# Reshaping a minibinder against an Enterobacter ead/Ea22-like protein

The target, an ead/Ea22-like family protein from Enterobacter: MSNIDKRALREAAEKAITDDHTQDEWFHYLRLSTPGTVLALLDELEAKDKQIGDLKATAAHSNAGWKEAHEQEARAEAAEKRIAELQAPAPELKMAHLINKFYERYPLAEFKSDTERSAALGYFMAGAELQCFGEFINYAELMGDE

The starting binder, 85 residues long: GRERAARLANRLIRRAVESENGPELLAAAIRIVREALESPDPDDPRSEAPLRGILYQARFLAGLFNPDFPPSPATIEQAIRILDQ

This is the structural model for those sequences.
């Protein structure tokens, strides 16, 4: 443990460096600035430089860790969104419900002919197809042939 | 053409509702409509509408009482819900 009295050394050096220093002031400085004292100060400077370097490395590592954590969180959020999209239920045409609602609104007995009825049902279901799937179903899909 | 096919298929559907041969008559109606849709008819989408309506009606009825037709899963679920009410 170095117990250098830096205050006393500084005061002695300040007096000894002036143009009008006395010889006593000069020798007082020399007695305080022995080779042992100078080497101890240099060792202390080297230790503080190392300490500053270690602190800078620690701060840089902590900043990289924060960036990596943020990037990992963003990847996790993207994966969760992708999973939710893949698990969304496929659209389903509620054919029986729609056909029942059609005949509630347009009673079977009130059509002039079966051809008029089937055309009306065809147009009604085409609207439902577009709403449900975003496109019209071809007849093969209606029959389940795929 | 397509108008005659629609009339025949609709007649078969009406008879299917009243007949012990209901499943066979629905299959015949669907076949008539399929053949009419596959024949080249040069561009009247209004002639298609009654044929598509027939397909929907036949699939609905087949889902209720004819397991020999391969109805969509959605048709089967809806038919079950209606019958359970």
């Amino acid at each position: 443990m170095s117990n250098i009295d830096k205050r006393a050394l500084r005061e002695a050096a300040e007096k000894a460096i002036t143009d009008d220093h006395t010889q006593d002031e000069w020798f007082h400085y020399l007695r305080l600035s022995t080779p042992g004292t100078v080497l101890a100060l240099l060792d202390e400077l080297e230790a503080k430089d190392k300490q500053i370097g270690d602190l800078k490395a620690t701060a840089a590592h902590s900043n990289a860790g924060w960036k990596e954590a943020h990037e990992q969180e963003a990847r996790a959020e993207a994966a969760e969104k992708r999973i939710a999209e893949l698990q969304a239920p496929a659209p389903e045409l509620k054919m029986a419900h729609l056909i029942n609602k059609f005949y509630e609104r347009y009673p079977l007995a009130e059509f002039k002919s079966d051809t008029e009825r089937s055309a009306a049902l065809g147009y009604f279901m085409a609207g439902a197809e577009l709403q449900c799937f975003g496109e019209f179903i071809n007849y093969a899909e209606l029959m389940g042939d795929e | 053409g397509r108008e005659r096919a629609a009339r025949l298929a609709n007649r078969l559907i009406r008879r299917a509702v009243e007949s012990e041969n209901g499943p066979e008559l629905l299959a015949a109606a669907i076949r008539i409509v399929r053949e009419a849709l596959e024949s080249p008819d040069p561009d009247d989408p209004r002639s298609e509408a009654p044929l598509r309506g027939i397909l929907y009606q036949a699939r609905f009825l087949a889902g209720l009482f004819n397991p020999d037709f391969p109805p969509s899963p959605a048709t089967i679920e809806q038919a079950i819900r209606i019958l359970d009410q």

The site was mostly helical. Binder helix 3 ran past the target's Ser118, Ala119 and Tyr123 to a hydrophobic patch around Met95, Ile99 and Leu142. Helix 1 met Asp114 and Arg117, while helix 2 met Tyr139 and Met143. Throughout, residues numbered above 85 are the target's and the rest are the binder's.

Every structure and outcome here was computed, and none was measured. Each variant was compared with the baseline, the best design so far, and its changes were kept only where stated.

## 1. Positions 34, 49 and 50

With lysine in place of Arg34, methionine in place of Ala49 and phenylalanine in place of Pro50, predicted binding fell sharply. No reliable complex emerged. Ala49 and Pro50 had both rested against the target's Ala119, so bulkier replacements may have held the helices apart. Arg34's salt bridge to Asp145 was also at stake.

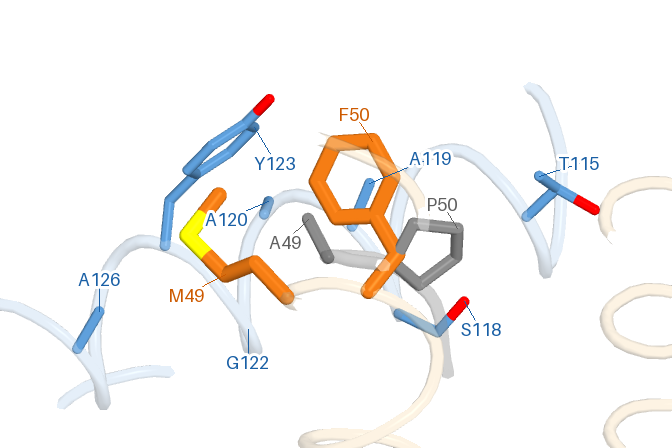
Methionine for Ala49 and phenylalanine for Pro50, overlaid on the earlier pose near Ser118, Ala119 and Tyr123, with old side chains gray, new ones orange and target residues blue. The close-ups each come from a single predicted structure, whose polar contacts are dashed; the text goes by what most predictions agree on, which may be fewer bonds.

## 2. Positions 50 and 60

Applied together, valine in place of Pro50 and tyrosine in place of Phe60 were predicted to benefit binding. Val50 kept proline's contact with the target's Ala119. Tyr60 still lay on Ala96 and Ile99 and added a hydrogen bond to Asn100. The binder shifted, bringing Tyr56 against Ile99 and Leu121. Either change could have been responsible, and both entered the baseline.

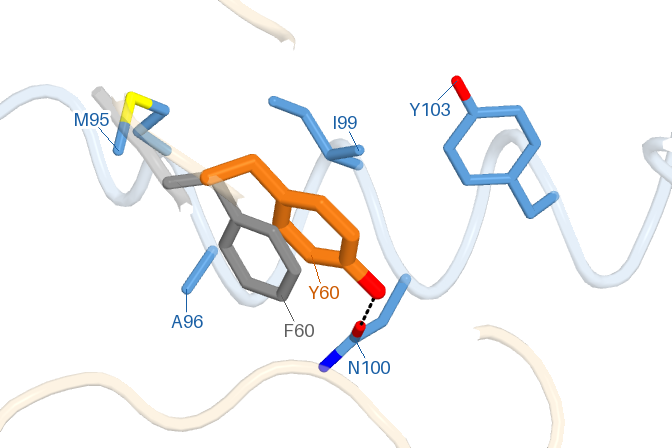
Tyrosine for Phe60, beside Ala96, Ile99 and Asn100.

## 3. Positions 57, 60 and 69

The variant with glutamate in place of Gln57, phenylalanine in place of Tyr60 and leucine in place of Phe69 was modelled as a stronger binder. Glu57 preserved the hydrogen bond to the target's Tyr103 and added a salt bridge to Arg117, a plausible source of the gain. Phe60 gave up the hydrogen bond to Asn100 but packed against Tyr103. Leu69 grazed Ala96, where phenylalanine had found no steady partner. All three were carried forward.

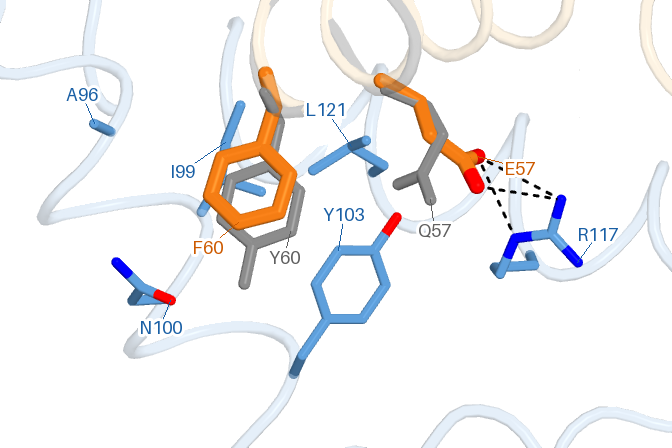
Phenylalanine for Tyr60 and glutamate for Gln57 near Ile99, Tyr103 and Arg117, with the old binder overlaid on the new pose.

## 4. Positions 57 and 69

Were the binder to take on threonine in place of Glu57 and methionine in place of Leu69, the expected result would be a large loss of binding. The complex could not be modelled with confidence. Leu69 had contributed little contact, so suspicion fell on threonine, which is uncharged and probably too short to span the target's Tyr103 and Arg117.

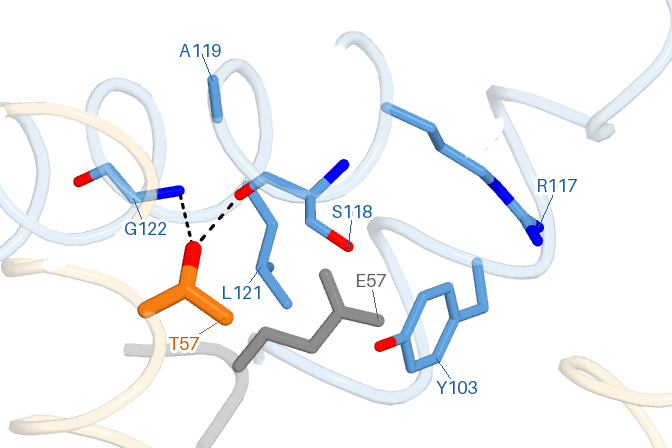
Threonine for Glu57, near Tyr103 and Arg117.

## 5. Positions 14 and 56

Tryptophan in place of Arg14, with arginine in place of Tyr56, was predicted to be highly detrimental. No dependable pose remained. Tyr56 had sat among the target's Met95, Ile99, Leu121, Met125 and Leu142, hydrogen-bonding to Glu129, and burying a charge there would probably be costly. Tryptophan also could not reproduce Arg14's salt bridge to Asp114.

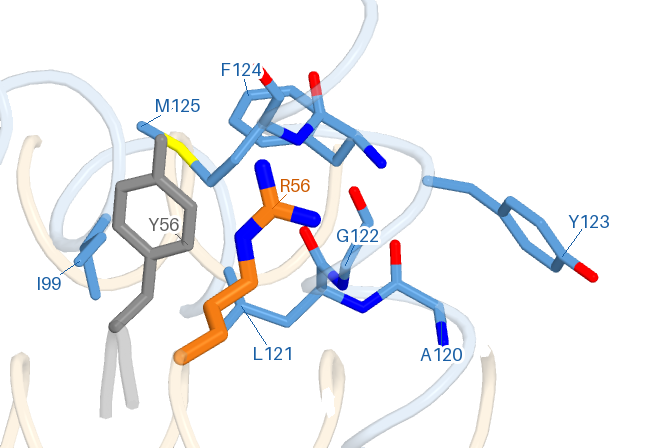
Arginine for Tyr56, overlaid on the earlier pose near Ile99, Leu121 and Met125.

## 6. Positions 59 and 69

Modelled with aspartate in place of Arg59 and valine in place of Leu69, the binder appeared weaker. Arg59 had lain against the target's Met95 and Leu142, hydrogen-bonding to the latter's backbone. Asp59 met Met143 instead, perhaps an awkward neighbour for a carboxylate. Val69 made no steady contact, and the shifted pose parted Phe60 from Tyr103.

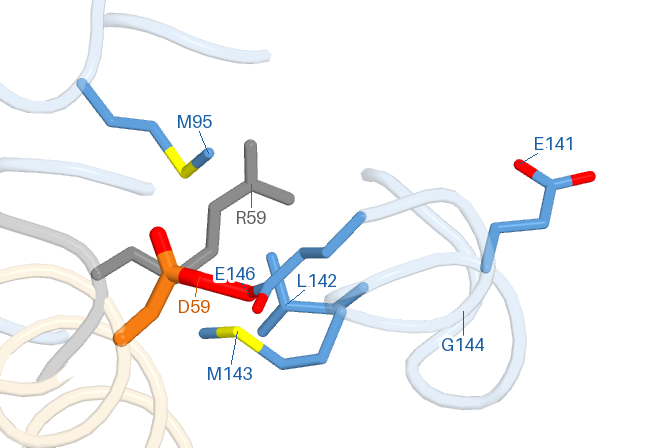
Aspartate for Arg59, near Met95, Leu142 and Met143.

## 7. Positions 50 and 83

Giving the binder tryptophan in place of Val50 and glutamate in place of Leu83 brought a large predicted loss. Trp50 touched the target's Thr115 and Ser118 but lost valine's contact with Ala119. The binder moved, and Phe60 left Tyr103. Position 83 had no steady target contact either way, so the bulky ring was the likelier cause.

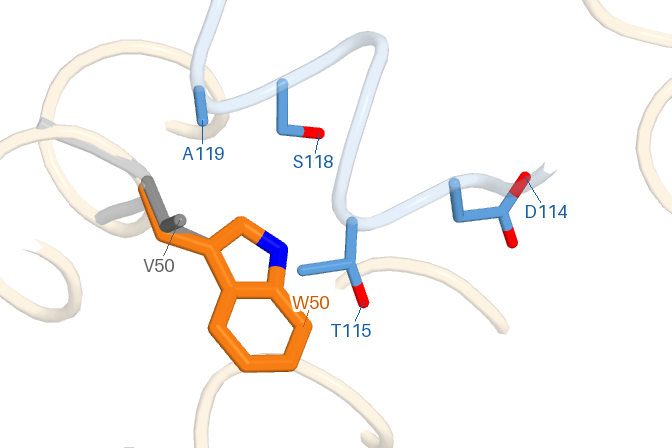
Tryptophan for Val50, beside Thr115, Ser118 and Ala119.

## 8. Positions 10 and 50

Tyrosine in place of Asn10 and threonine in place of Val50 were predicted to harm binding. Tyr10 hydrogen-bonded to the target's Ser118 and the Asp114 backbone but lost asparagine's bond to Arg117. Thr50 only brushed the surface valine had packed against, suggesting that a similar shape with a polar group was not enough. The pose shifted, and Leu55 left Leu142.

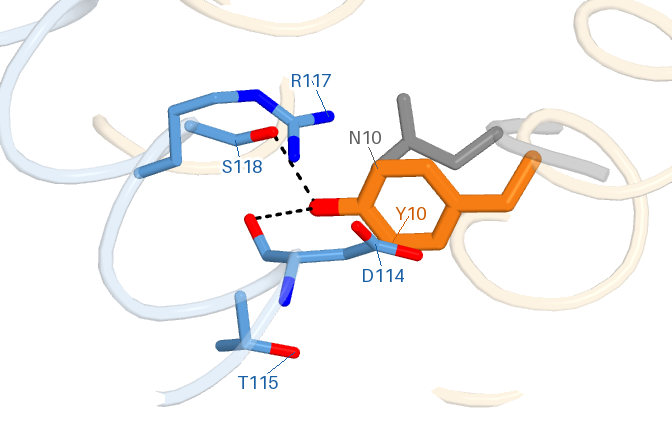
Tyrosine for Asn10 near Asp114, Arg117 and Ser118, with the old binder overlaid on the new pose.

## 9. Positions 10, 45 and 82

The variant carrying aspartate in place of Asn10, glutamate in place of Pro45 and leucine in place of Ile82 was modelled as much weaker. Asp10 lost the hydrogen bonds to the target's Arg117 and Ser118 and set a negative charge beside Asp114. Repulsion seemed the best explanation, since Glu45 merely skimmed Tyr123, as proline had, and Leu82 hardly reached Leu108.

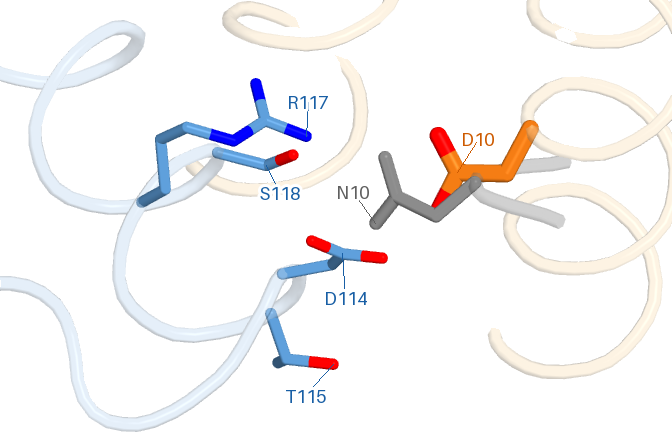
Aspartate for Asn10, beside Asp114, Arg117 and Ser118.

## 10. Positions 46, 60 and 61

Were the binder to take on glutamate in place of Arg46, tyrosine in place of Phe60 and aspartate in place of Leu61, predicted binding would fall. Tyr60 regained the hydrogen bond to the target's Asn100 but lost Tyr103, while Glu46 shed most of arginine's glancing contacts. Position 61 made no steady target contact, though aspartate may have unsettled helix 3. Tyr60 had been part of an earlier gain, so it could not simply be blamed.

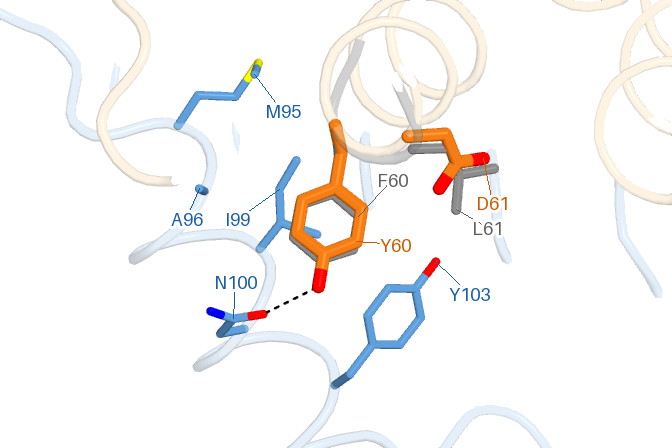
Tyrosine for Phe60 and aspartate for Leu61, near Ala96, Asn100 and Tyr103.

## 11. Positions 14, 37 and 38

Applied to the baseline, valine in place of Arg14, glutamine in place of Leu37 and aspartate in place of Glu38 were predicted to be detrimental. Val14 forfeited the salt bridge to the target's Asp114. Gln37 still packed against Tyr139, but the shorter Asp38 lost glutamate's packing and hydrogen bond there. Both losses may have mattered.

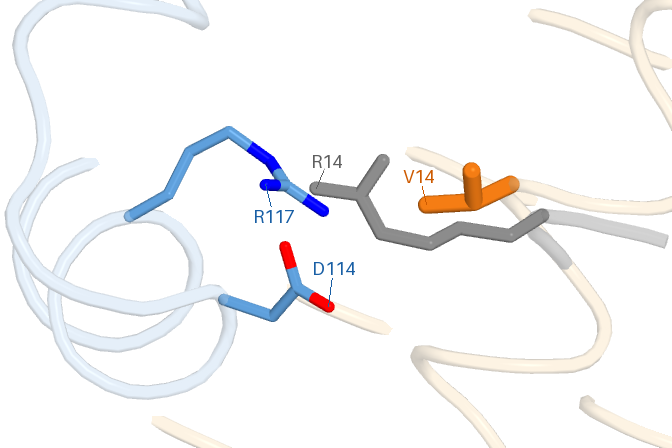
Valine for Arg14, near Asp114 and Arg117.

## 12. Positions 14, 37 and 38 again

With proline in place of Arg14, phenylalanine in place of Leu37 and serine in place of Glu38, the modelled binder looked weaker. Phe37 covered the target's Tyr139 and Ala140, and the shifted pose gave Arg34 a salt bridge to Glu146. These gains apparently did not offset Pro14 and Ser38 losing steady contact, and proline may also have distorted helix 1.

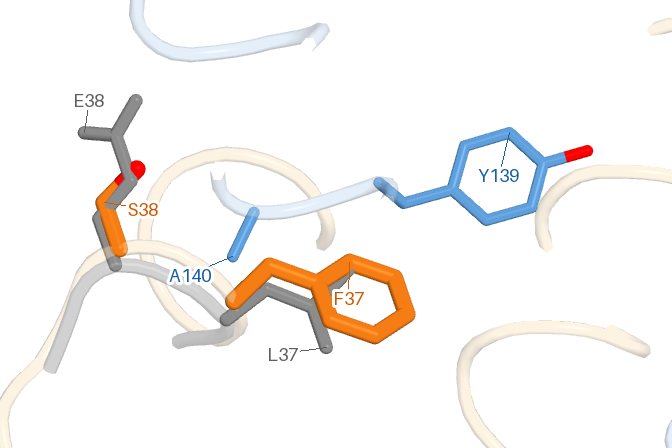
Phenylalanine for Leu37 and serine for Glu38 near Tyr139 and Ala140, with the old binder overlaid on the new pose.

## 13. Positions 45, 50 and 53

Introducing phenylalanine in place of Pro45, leucine in place of Val50 and leucine in place of Gly53 caused a large drop in predicted binding. No convincing complex formed. Gly53 had lightly touched the target's Ser118, Leu121 and Gly122 without any side chain, so there was probably no room for leucine. Added bulk at 50 may have compounded the crowding.

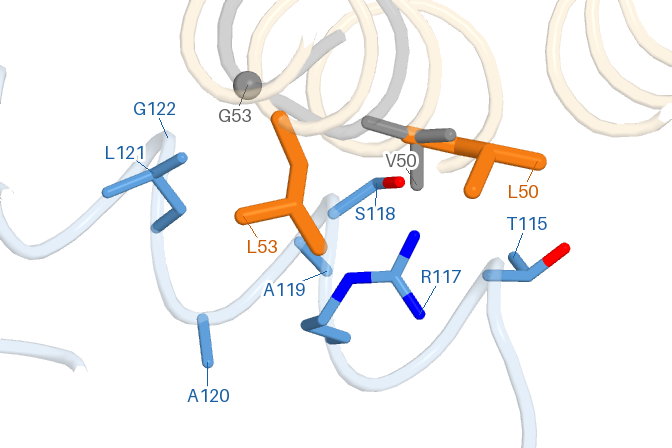
Leucines for Val50 and Gly53, overlaid on the earlier pose near Ser118, Ala119, Leu121 and Gly122.

## 14. Positions 56 and 80

Leucine in place of Tyr56, with threonine in place of Ile80, was predicted to be very damaging. Leu56 touched only the target's Met125 and Tyr139, abandoning most of tyrosine's pocket and the hydrogen bond to Glu129. The binder moved, breaking Arg14's salt bridge to Asp114. Position 80 had no steady target contact, which suggested that hydrophobicity alone could not replace the tyrosine.

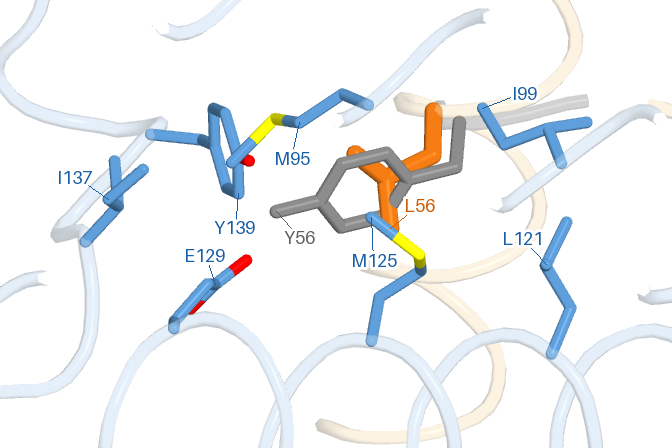
Leucine for Tyr56, near Met95, Met125, Glu129 and Tyr139.

## 15. Positions 49 and 53

The variant with glutamine in place of both Ala49 and Gly53 was modelled as far weaker. It could not be placed reliably on the target. Ala49 had rested on the target's Tyr123 and Gly53 had lain near Gly122, so long polar side chains probably obstructed a close approach between the helices.

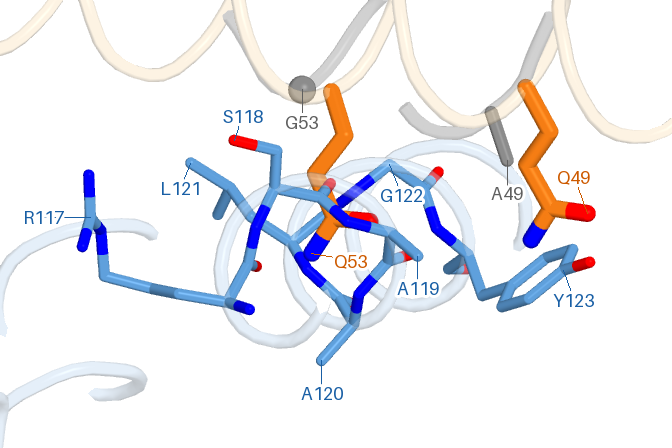
Glutamines for Ala49 and Gly53, overlaid on the earlier pose near Ser118, Gly122 and Tyr123.

## 16. Positions 49 and 59

Were the binder to take on valine in place of Ala49 and alanine in place of Arg59, predicted binding would improve. Val49 kept the target's Tyr123 and also reached Gly122, plausibly filling a shallow hollow. Ala59 gave up arginine's contacts with Met95 and Leu142 and settled on Met143, as aspartate had, but without a charge. Elsewhere, Ile54 gained Ser118 and Phe65 gained Ala96, although Glu38 lost its hydrogen bond to Tyr139. The credit could not be divided, and both changes joined the baseline.

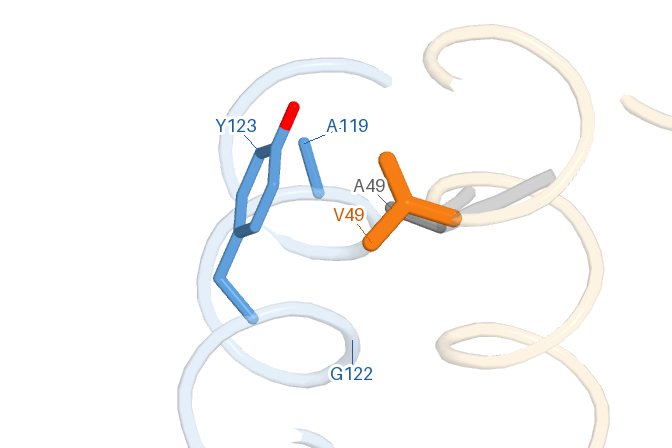
Valine for Ala49, beside Ala119, Gly122 and Tyr123.

## 17. Positions 50 and 78

Glutamine in place of Val50 and methionine in place of Gln78 were predicted to be strongly detrimental. Gln50 traded packing on the target's Ala119 for a hydrogen bond to Thr115. Gln78 had packed against Pro107 and Leu108 and hydrogen-bonded to the Ala109 backbone, whereas Met78 lay on Tyr103. Arg81 and Ile82 also left Ala109, suggesting that helix 4 had lost an anchor.

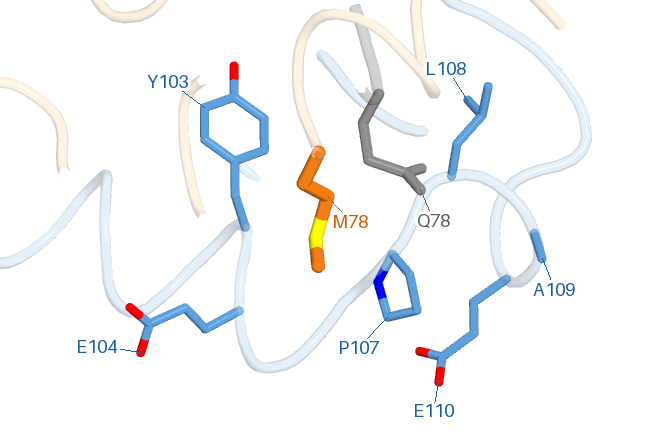
Methionine for Gln78, near Tyr103, Pro107, Leu108 and Ala109.

## The final design and the target's preferences

The best design was variant 16: GRERAARLANRLIRRAVESENGPELLAAAIRIVREALESPDPDDPRSEVVLRGILYEAAFLAGLFNPDLPPSPATIEQAIRILDQ

It differed from the start by Val49, Val50, Glu57, Ala59 and Leu69. Its predicted binding was far better, and its interface was modelled with confidence.

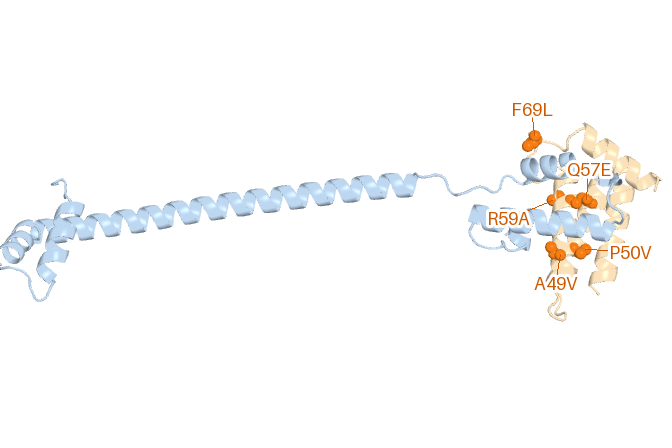
The final complex, with the target pale blue, the binder pale orange and side chains that differ from the start as orange spheres.

Because changes came in groups, preferences at single positions remain inferences. The predictions favor an interface built on helix 3, with compact nonpolar residues where it meets the target's Ala119, Gly122 and Tyr123: valine at 49 and 50, and glycine at 53. They favor tyrosine at 56, filling the hydrophobic pocket and bonding to Glu129, and glutamate at 57, bridging Tyr103 and Arg117. An aromatic ring suits 60, over Ala96 and Ile99, and alanine suffices at 59 beside Met143.

Around this core, the predictions favor neutral, hydrogen-bonding Asn10 near the target's Ser118, positive Arg14 opposite Asp114, a side chain as long as Glu38 to reach Tyr139, and Gln78 bonding to the Ala109 backbone. They argue against long, bulky or polar residues at 49, 50 and 53, against a charged or smaller residue at 56, and against placing an acid next to Asp114.